A nanobody on a bacterial dehydratase: one loop residue at a time

Let us start with the two sequences. The target is a putative pterin-4-alpha-carbinolamine dehydratase from bacteria, possibly one domain of a longer protein: MSKLSESEVAELLTALTDWELDPESGAIVRHLEFPTFADAIQFVNRVAQDADDHDHHPDIDIRYRRLKVALISHDVGGLTKRDSRMARLIDEQVRRSGM
The binder is a nanobody of 119 residues, and this is the parent we begin from: QVQLVESGGGLVQAGGSLRLSCAASGYTFSIASNGWYRQAPGKERELVAGINLKRDTSYYADSVKGRFTISRDNAKNTVYLQMNSLKPEDTAVYYCAAWLVDNQDEPYWGQGTQVTVSS

In silico complex, binder last:
């Protein structure tokens, strides 16, 4: 899986409207907030299943009912199509959560 | 049906300016991201400018930074590319693109408009 070019990263960020580039890490990041802690954990569990199914796992920071979800392909030191695929799956889980 | 219609291209002298417009229809404009691509003869199509609706952020290729500005007018369902200080190297067909919610990786494309910059 090859590292995305600068142009491909720009396309990805333009298309994935809820994700932003973290210039320090090179990851794409989405911030989420849920009505309750239990809702946040339930969402994390659904994402975990998708991540295992596709063998690509986000970094997830959980602060009560707030999440920071980050995607990067550490093996190539940048973003790949695995990251964009996983971001779309996470976006679908957000839609399924009624948000 | 989704339609993107570009206009504003033409022949212009080096150092001049053009404003490209892209009229959008057939989808909810306010929830889509947009971009402008260009393709010169014998070259690969490249993203020139993109605008992320939700973040209100813009991307520019290094070759056009400081000279081109992408913008949107939600009331007119129109995307613009203001091109200043044009160079012969900017000669290309320019395409409007739109990414919709639930769209796959491929955007919707316009038909393209020719920009020719003479020296």
């Amino acid at each position: 899986m090859s590292k995305l070019s600068e142009s491909e990263v720009a396309e990805l960020l333009t298309a994935l409207t809820d994700w932003e580039l973290d210039p320090e890490s090179g990851a794409i990041v989405r911030h989420l907030e849920f009505p309750t802690f239990a809702d946040a954990i339930q969402f994390v569990n659904r994402v975990a299943q998708d991540a295992d199914d596709h063998d690509h796992h986000p970094d997830i920071d959980i602060r009560y009912r707030r999440l920071k979800v980050a995607l990067i392909s550490h093996d190539v030191g940048g973003l790949t199509k695995r990251d964009s695929r996983m971001a779309r799956l996470i976006d679908e889980q957000v839609r399924r959560s009624g948000m | 049906q989704v339609q993107l219609v570009e206009s504003g291209g033409g022949l212009v002298q080096a150092g001049g300016s053009l404003r490209l417009s892209c009229a959008a229809s057939g989808y909810t404009f306010s929830i889509a991201s947009n971009g402008w691509y260009r393709q010169a003869p014998g070259k690969e199509r490249e993203l020139v400018a993109g605008i992320n609706l939700k973040r209100d952020t813009s991307y520019y290729a290094d070759s056009v930074k400081g000279r081109f500005t992408i913008s949107r007018d939600n009331a007119k369902n129109t995307v613009y590319l203001q091109m200043n200080s044009l160079k012969p190297e900017d000669t290309a067909v320019y395409y409007c693109a739109a990414w919709l919610v639930d769209n796959q990786d491929e955007p919707y494309w316009g038909q393209g408009t020719q920009v020719t910059v003479s020296s």

The patch we care about on the target is mostly helical. One helix offers Glu6, Ser7, Ala10, Glu11, Leu13, Thr14 and Ala15. Just beyond it come the loop residues Thr17 and Asp18, then Glu20 on a strand. Arg88 and Arg95, from another helical stretch, add positive charge at the edge. So the surface mixes small side chains, threonines, acids and a little grease.

Everything here, shapes and rankings alike, comes from computer prediction judged at the binding interface; nothing has been measured. Binder residues are numbered straight along the chain. The starting parent has no pose the prediction trusts, so at first there are no reliable contacts to reason from.

Round one is N52W, in the second binding loop, CDR2. It ranks worse than the parent, which stays. Neither Asn52 nor Trp52 gets a trusted placement, so the contacts can't tell us why. All we can say is that a small polar side chain has become a large aromatic one, and the prediction doesn't reward it.

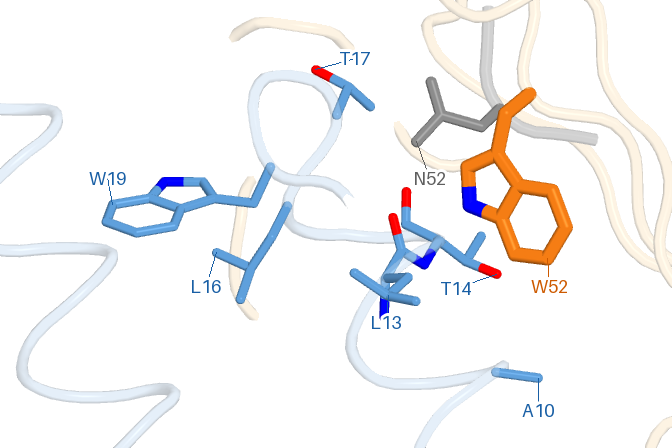
N52W in close-up, with the old side chain in gray, the new one in orange and target residues Ala10, Leu13, Thr14, Leu16, Thr17 and Trp19 in blue. These views use one predicted model apiece and draw its polar contacts as dashes; the text follows the consensus of the predictions, so the two can differ.

Round two pairs R55D + W99S, one change in CDR2 and one in CDR3. The pair ranks worse, and the parent is kept. Arg55 flips from positive to negative, while Trp99 loses its whole aromatic ring. Either could matter, but they arrive together and neither site has a dependable contact before or after, so the blame can't be divided.

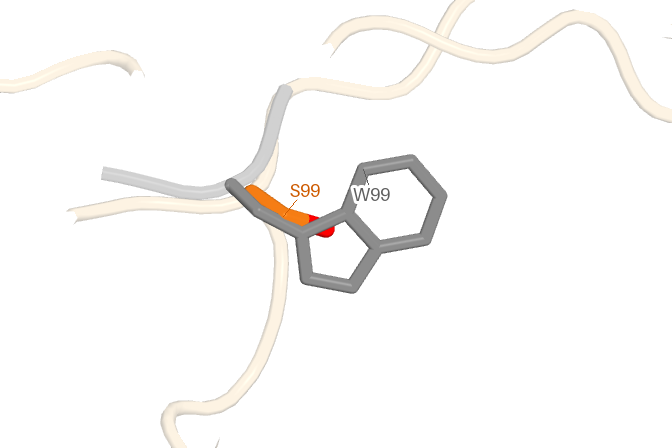
W99S in close-up, with the old binder laid onto the new pose; no target residue is close enough to be drawn.

Round three is D105E, in CDR3, and it ranks about the same as the parent, so nothing is carried forward. The acid stays an acid and grows slightly longer. Glu105 now grazes the target's Arg88, where Asp105 had no reliable contact. Opposite charges should suit each other, but so light a touch probably adds little.

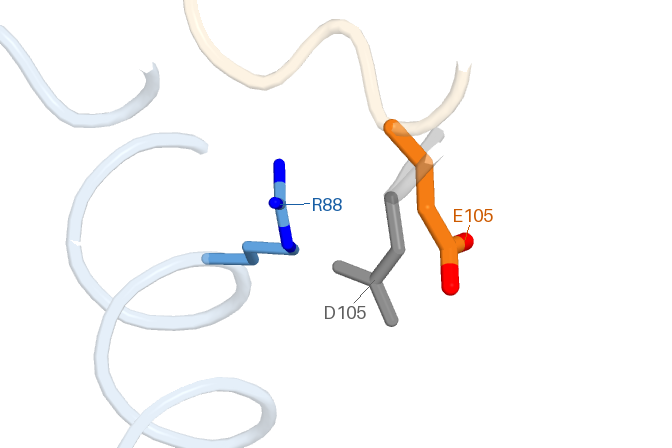
D105E in close-up, with target residue Arg88.

Round four is I51T + W99F, in CDR2 and CDR3. Together they rank worse, and we return to the parent. Ile51 becomes smaller and more polar; Trp99 stays aromatic but shrinks. Once again no trusted contact exists on either side of the comparison, so the reason stays open.

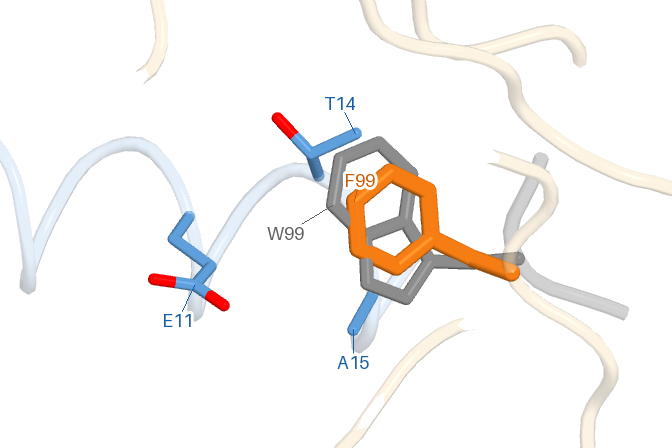
W99F in close-up, with target residues Glu11, Thr14 and Ala15.

Round five stays within CDR2 with N52V + Y59W. This also ranks worse, and the parent stands. Asn52 gives up its polar group for a greasy one, and Tyr59 trades its ring and hydroxyl for a bulkier ring. Without a settled pose, we can't say which of the two hurts.

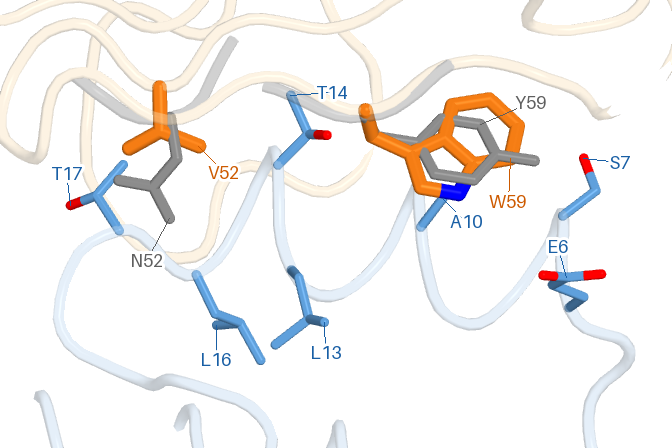
N52V and Y59W in close-up, with target residues Glu6, Ser7, Ala10, Leu13, Thr14, Leu16 and Thr17.

Round six makes three changes, R55I + Q104T + D105T, one in CDR2 and two in CDR3. The trio ranks better and becomes the new parent. Now there are contacts to read. Ile55 lightly meets the target's Glu20, Thr104 brushes Ala15 and Arg88, and Thr105 rests firmly against Arg88. It's a useful surprise, since on charge alone we might have kept Arg55 near an acid and Asp105 near an arginine. Perhaps the smaller, uncharged threonines let CDR3 sit closer, but the three changes are never separated, so no single one earns the credit.

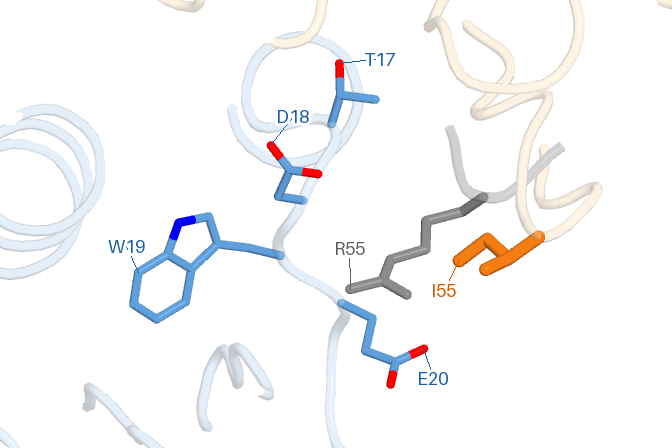
R55I in close-up, with target residues Thr17, Asp18, Trp19 and Glu20.

Round seven is A32V, in CDR1, the first binding loop. It ranks far better than the parent and is carried forward. Ala32 only skims the target's Thr17, while Val32 sits snugly against it. The likely reason is size: valine has more greasy surface than alanine to lay against the threonine. This change is made alone, so the gain belongs to it.

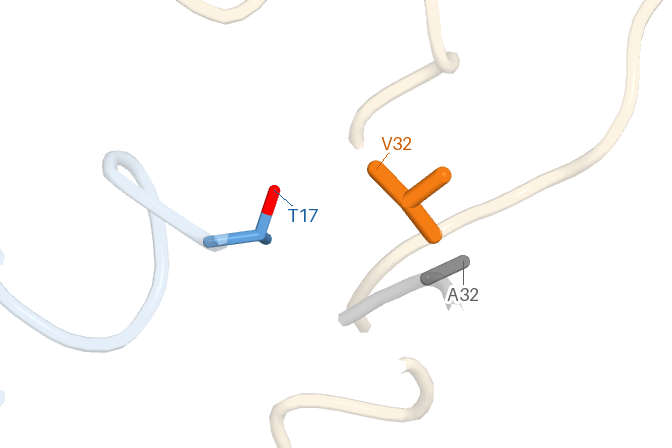
A32V in close-up, with target residue Thr17.

Round eight is V32P + N52D + Y59Q, spread over CDR1 and CDR2. It ranks far worse, and the parent remains. In the parent, Val32 presses on Thr17, the side chain of Asn52 hydrogen-bonds to the backbone of Thr17, and Tyr59 covers Ala10, Leu13 and Thr14. After the changes, none of these contacts can be placed with confidence. Three working residues are altered at once, which may be why the whole pose goes, though we can't say which loss weighs most.

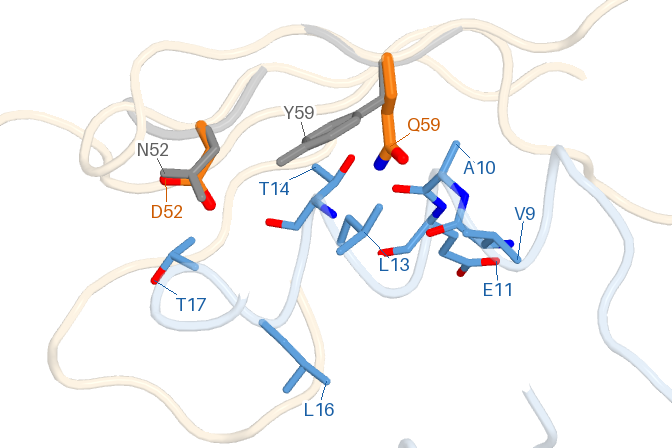
Y59Q and N52D in close-up, with the variant laid onto the earlier design's pose and target residues Val9, Ala10, Glu11, Leu13, Thr14, Leu16 and Thr17.

Round nine is F29S + T57K, in CDR1 and CDR2. The pair ranks better, so both changes join the parent. Yet neither position holds a lasting contact with the target, before or after. The one recorded difference is a loss: the backbone of Thr104 no longer hydrogen-bonds to Arg88. The contacts don't explain this gain, and we should leave it at that.

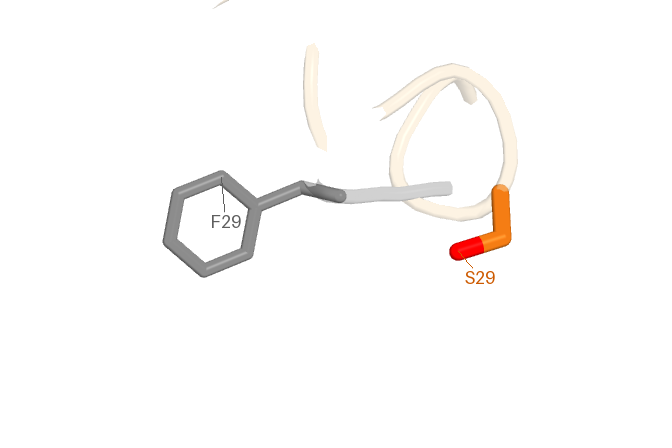
F29S in close-up, with the old binder laid onto the new pose; no target residue is close enough to be drawn.

Round ten is Y59Q + W99L + T104W, one change in CDR2 and two in CDR3. It ranks far worse, and the parent holds its place. Tyr59 had been covering Ala10, Leu13 and Thr14, and Trp99 had been lying against Thr14 and Ala15; Thr104 had no steady partner. With the changes, the trusted pose disappears. Losing two aromatic rings from the same helix is a plausible cause, but the new Trp104 could contribute too.

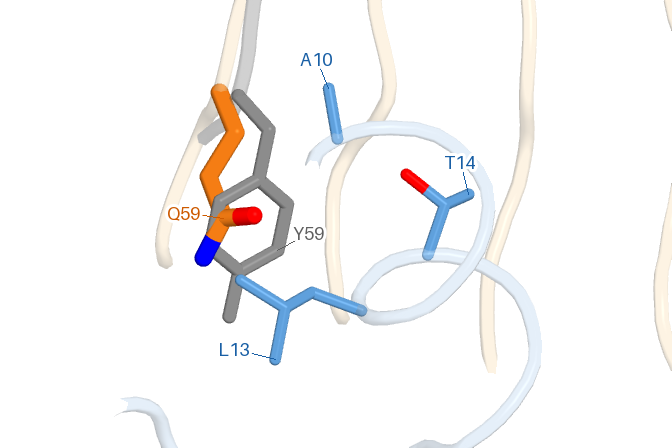
Y59Q in close-up, with the variant laid onto the earlier design's pose and target residues Ala10, Leu13 and Thr14.

Round eleven is S33F + K54G + I55V, in CDR1 and CDR2. This ranks far worse than the parent, which we keep. Ser33 had bonded through its side chain to the backbone of Thr14, Lys54 had formed a salt bridge with Asp18, and Ile55 had leaned on Glu20. None of that survives with confidence. Phenylalanine can't make serine's hydrogen bond, and glycine has no charge to offer Asp18, so those two are the likelier culprits; I55V is a much milder swap.

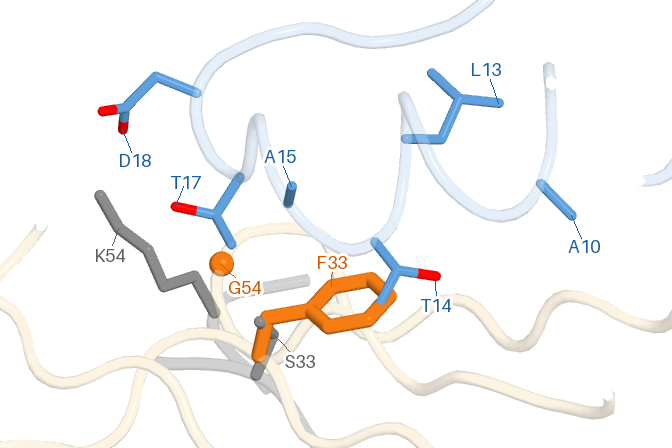
S33F and K54G in close-up, with the variant laid onto the earlier design's pose and target residues Ala10, Leu13, Thr14, Ala15, Thr17 and Asp18.

Round twelve is G50A, in CDR2. It ranks far worse, and the parent carries on. Gly50 just grazes Thr14, and with alanine there the trusted pose is gone. The change adds a single methyl group, and it is made alone. The inference is that there's no spare room at this spot.

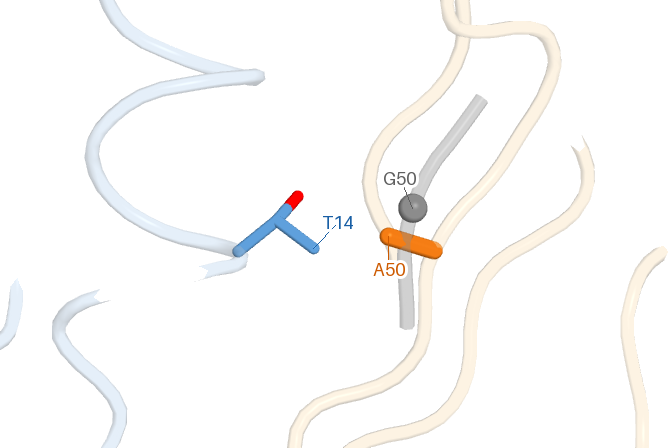
G50A in close-up, with target residue Thr14.

Round thirteen is G35K, at the end of CDR1. It ranks far worse than the parent, so it is dropped. Gly35 also makes only a light contact with Thr14. Lysine brings a long, charged chain to a place that had no side chain at all, and the confident pose is lost, probably because that bulk doesn't fit.

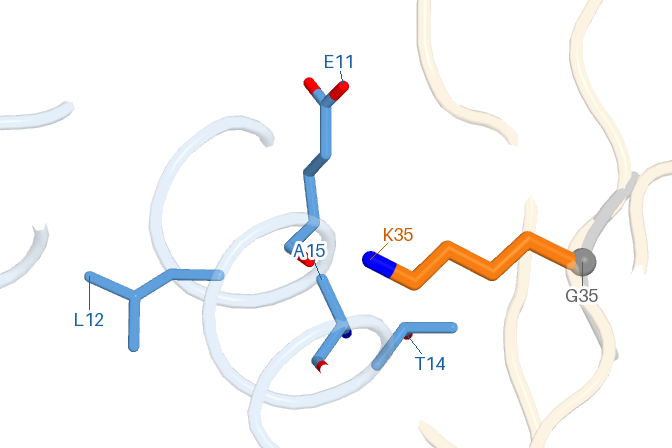
G35K in close-up, with the variant laid onto the earlier design's pose and target residues Glu11, Leu12, Thr14 and Ala15.

Round fourteen is S33R + D102G, in CDR1 and CDR3. The two together rank far worse, and the parent is unchanged. Ser33 gives up its hydrogen bond to the backbone of Thr14, and Asp102 gives up a faint contact with Arg95. A large charged arginine in place of a small serine looks like the heavier disturbance, but the pair isn't split, so that remains a guess.

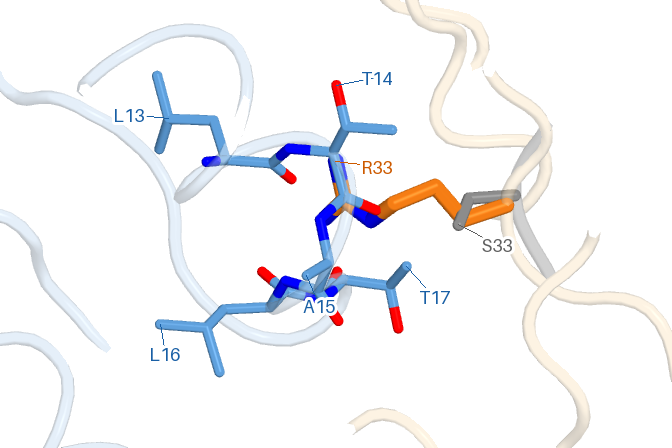
S33R in close-up, with the variant laid onto the earlier design's pose and target residues Leu13, Thr14, Ala15, Leu16 and Thr17.

Round fifteen returns to Gly50 with G50S. It ranks far worse, and the parent stays. Serine is small and polar where alanine is small and greasy, yet both cost the design its trusted pose beside Thr14. That points to size, not polarity, as the likely problem.

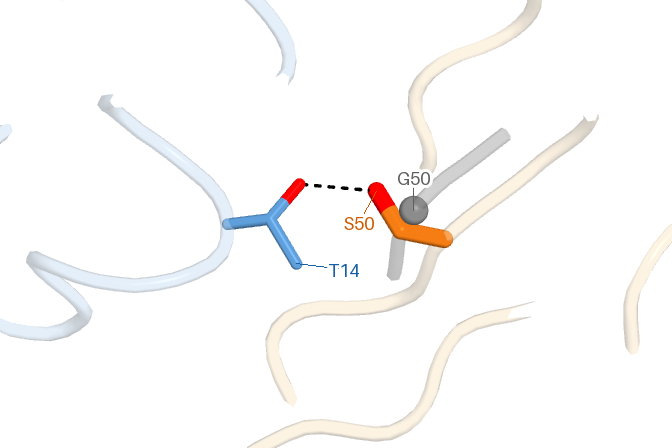
G50S in close-up, with target residue Thr14.

Round sixteen is V32H, in CDR1. It ranks worse, though not drastically, and Val32 is retained. Here the pose holds: His32 still lies against Thr17 and even gains a hydrogen bond to it. On paper that looks like an improvement, and the contacts don't explain why it isn't one. It's a good reminder that an extra hydrogen bond doesn't guarantee a better ranking.

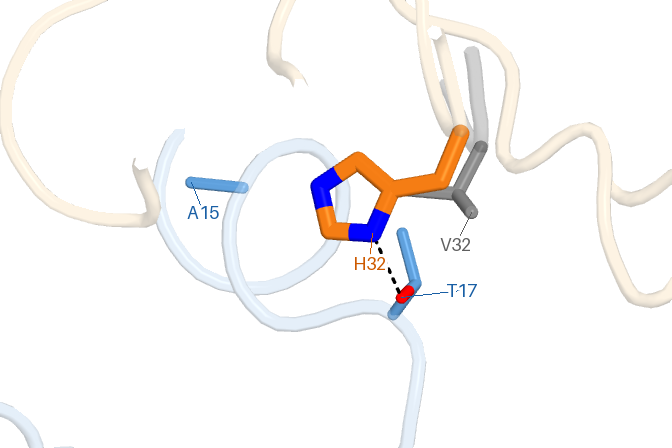
V32H in close-up, with target residues Ala15 and Thr17.

Round seventeen is N52I + W99L, in CDR2 and CDR3. It ranks far worse, and the parent is left as it was. Isoleucine can't replace the hydrogen bond from Asn52's side chain to the backbone of Thr17, and leucine lacks the flat ring that Trp99 lays on Thr14 and Ala15. Both losses are plausible causes, and they can't be told apart.

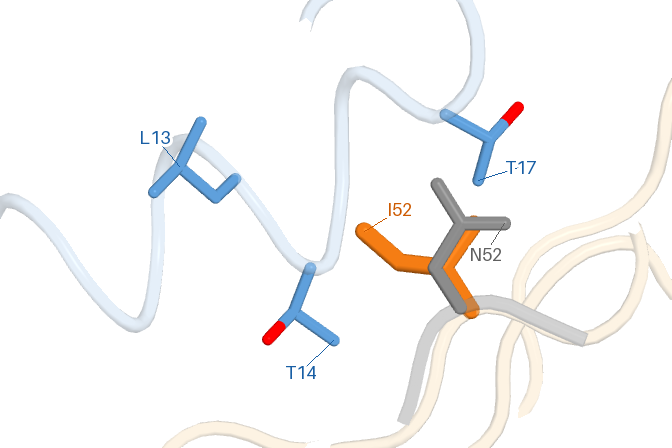
N52I in close-up, with the variant laid onto the earlier design's pose and target residues Leu13, Thr14 and Thr17.

So the best design is the parent that emerged from round nine. It carries F29S, A32V, R55I, T57K, Q104T and D105T, and ranks far better than the start, with moderate confidence in its predicted interface: QVQLVESGGGLVQAGGSLRLSCAASGYTSSIVSNGWYRQAPGKERELVAGINLKIDKSYYADSVKGRFTISRDNAKNTVYLQMNSLKPEDTAVYYCAAWLVDNTTEPYWGQGTQVTVSS

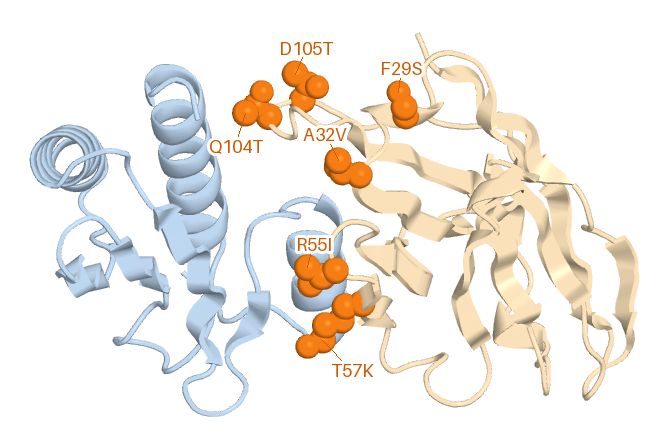
The whole final complex, with the target in pale blue, the binder in pale orange, and the side chains that differ from the start as orange spheres.

What does this target want from a binder, as far as the predictions go? Along the helix, they favor aromatic rings: Tyr59 over Ala10, Leu13 and Thr14, and Trp99 over Thr14 and Ala15. Every replacement tried at either position ranks worse, though always alongside other changes. Framework residues Tyr37 and Leu47 extend this surface over Ala10 and Glu11, with Tyr37 also hydrogen-bonding to Glu11; neither was varied.

Around Thr14 and Thr17, the predictions favor small, well-fitted side chains. Position 32 wants a compact greasy one: valine beats both alanine and histidine in clean, single changes. Asn52 and Ser33 each reach a backbone with a hydrogen bond, and no substitute at either ranks better. Of those, only N52W was tried alone, and that was before there was a pose to read. Glycine belongs at 50 and 35, where every side chain tried, each on its own, ranks far worse.

At the acidic edge, a positive charge makes sense. Lys54 pairs with Asp18, and Lys65 with Glu6. Asp62, however, sits near Glu6 with the same charge, an untested weak point worth a look. Ile55 against Glu20 is part of a winning set, but its own share is unknown, as are those of the two threonines in CDR3.

What to avoid, then, is bulk where the glycines sit, and changing several contact residues at once if you hope to learn which one mattered.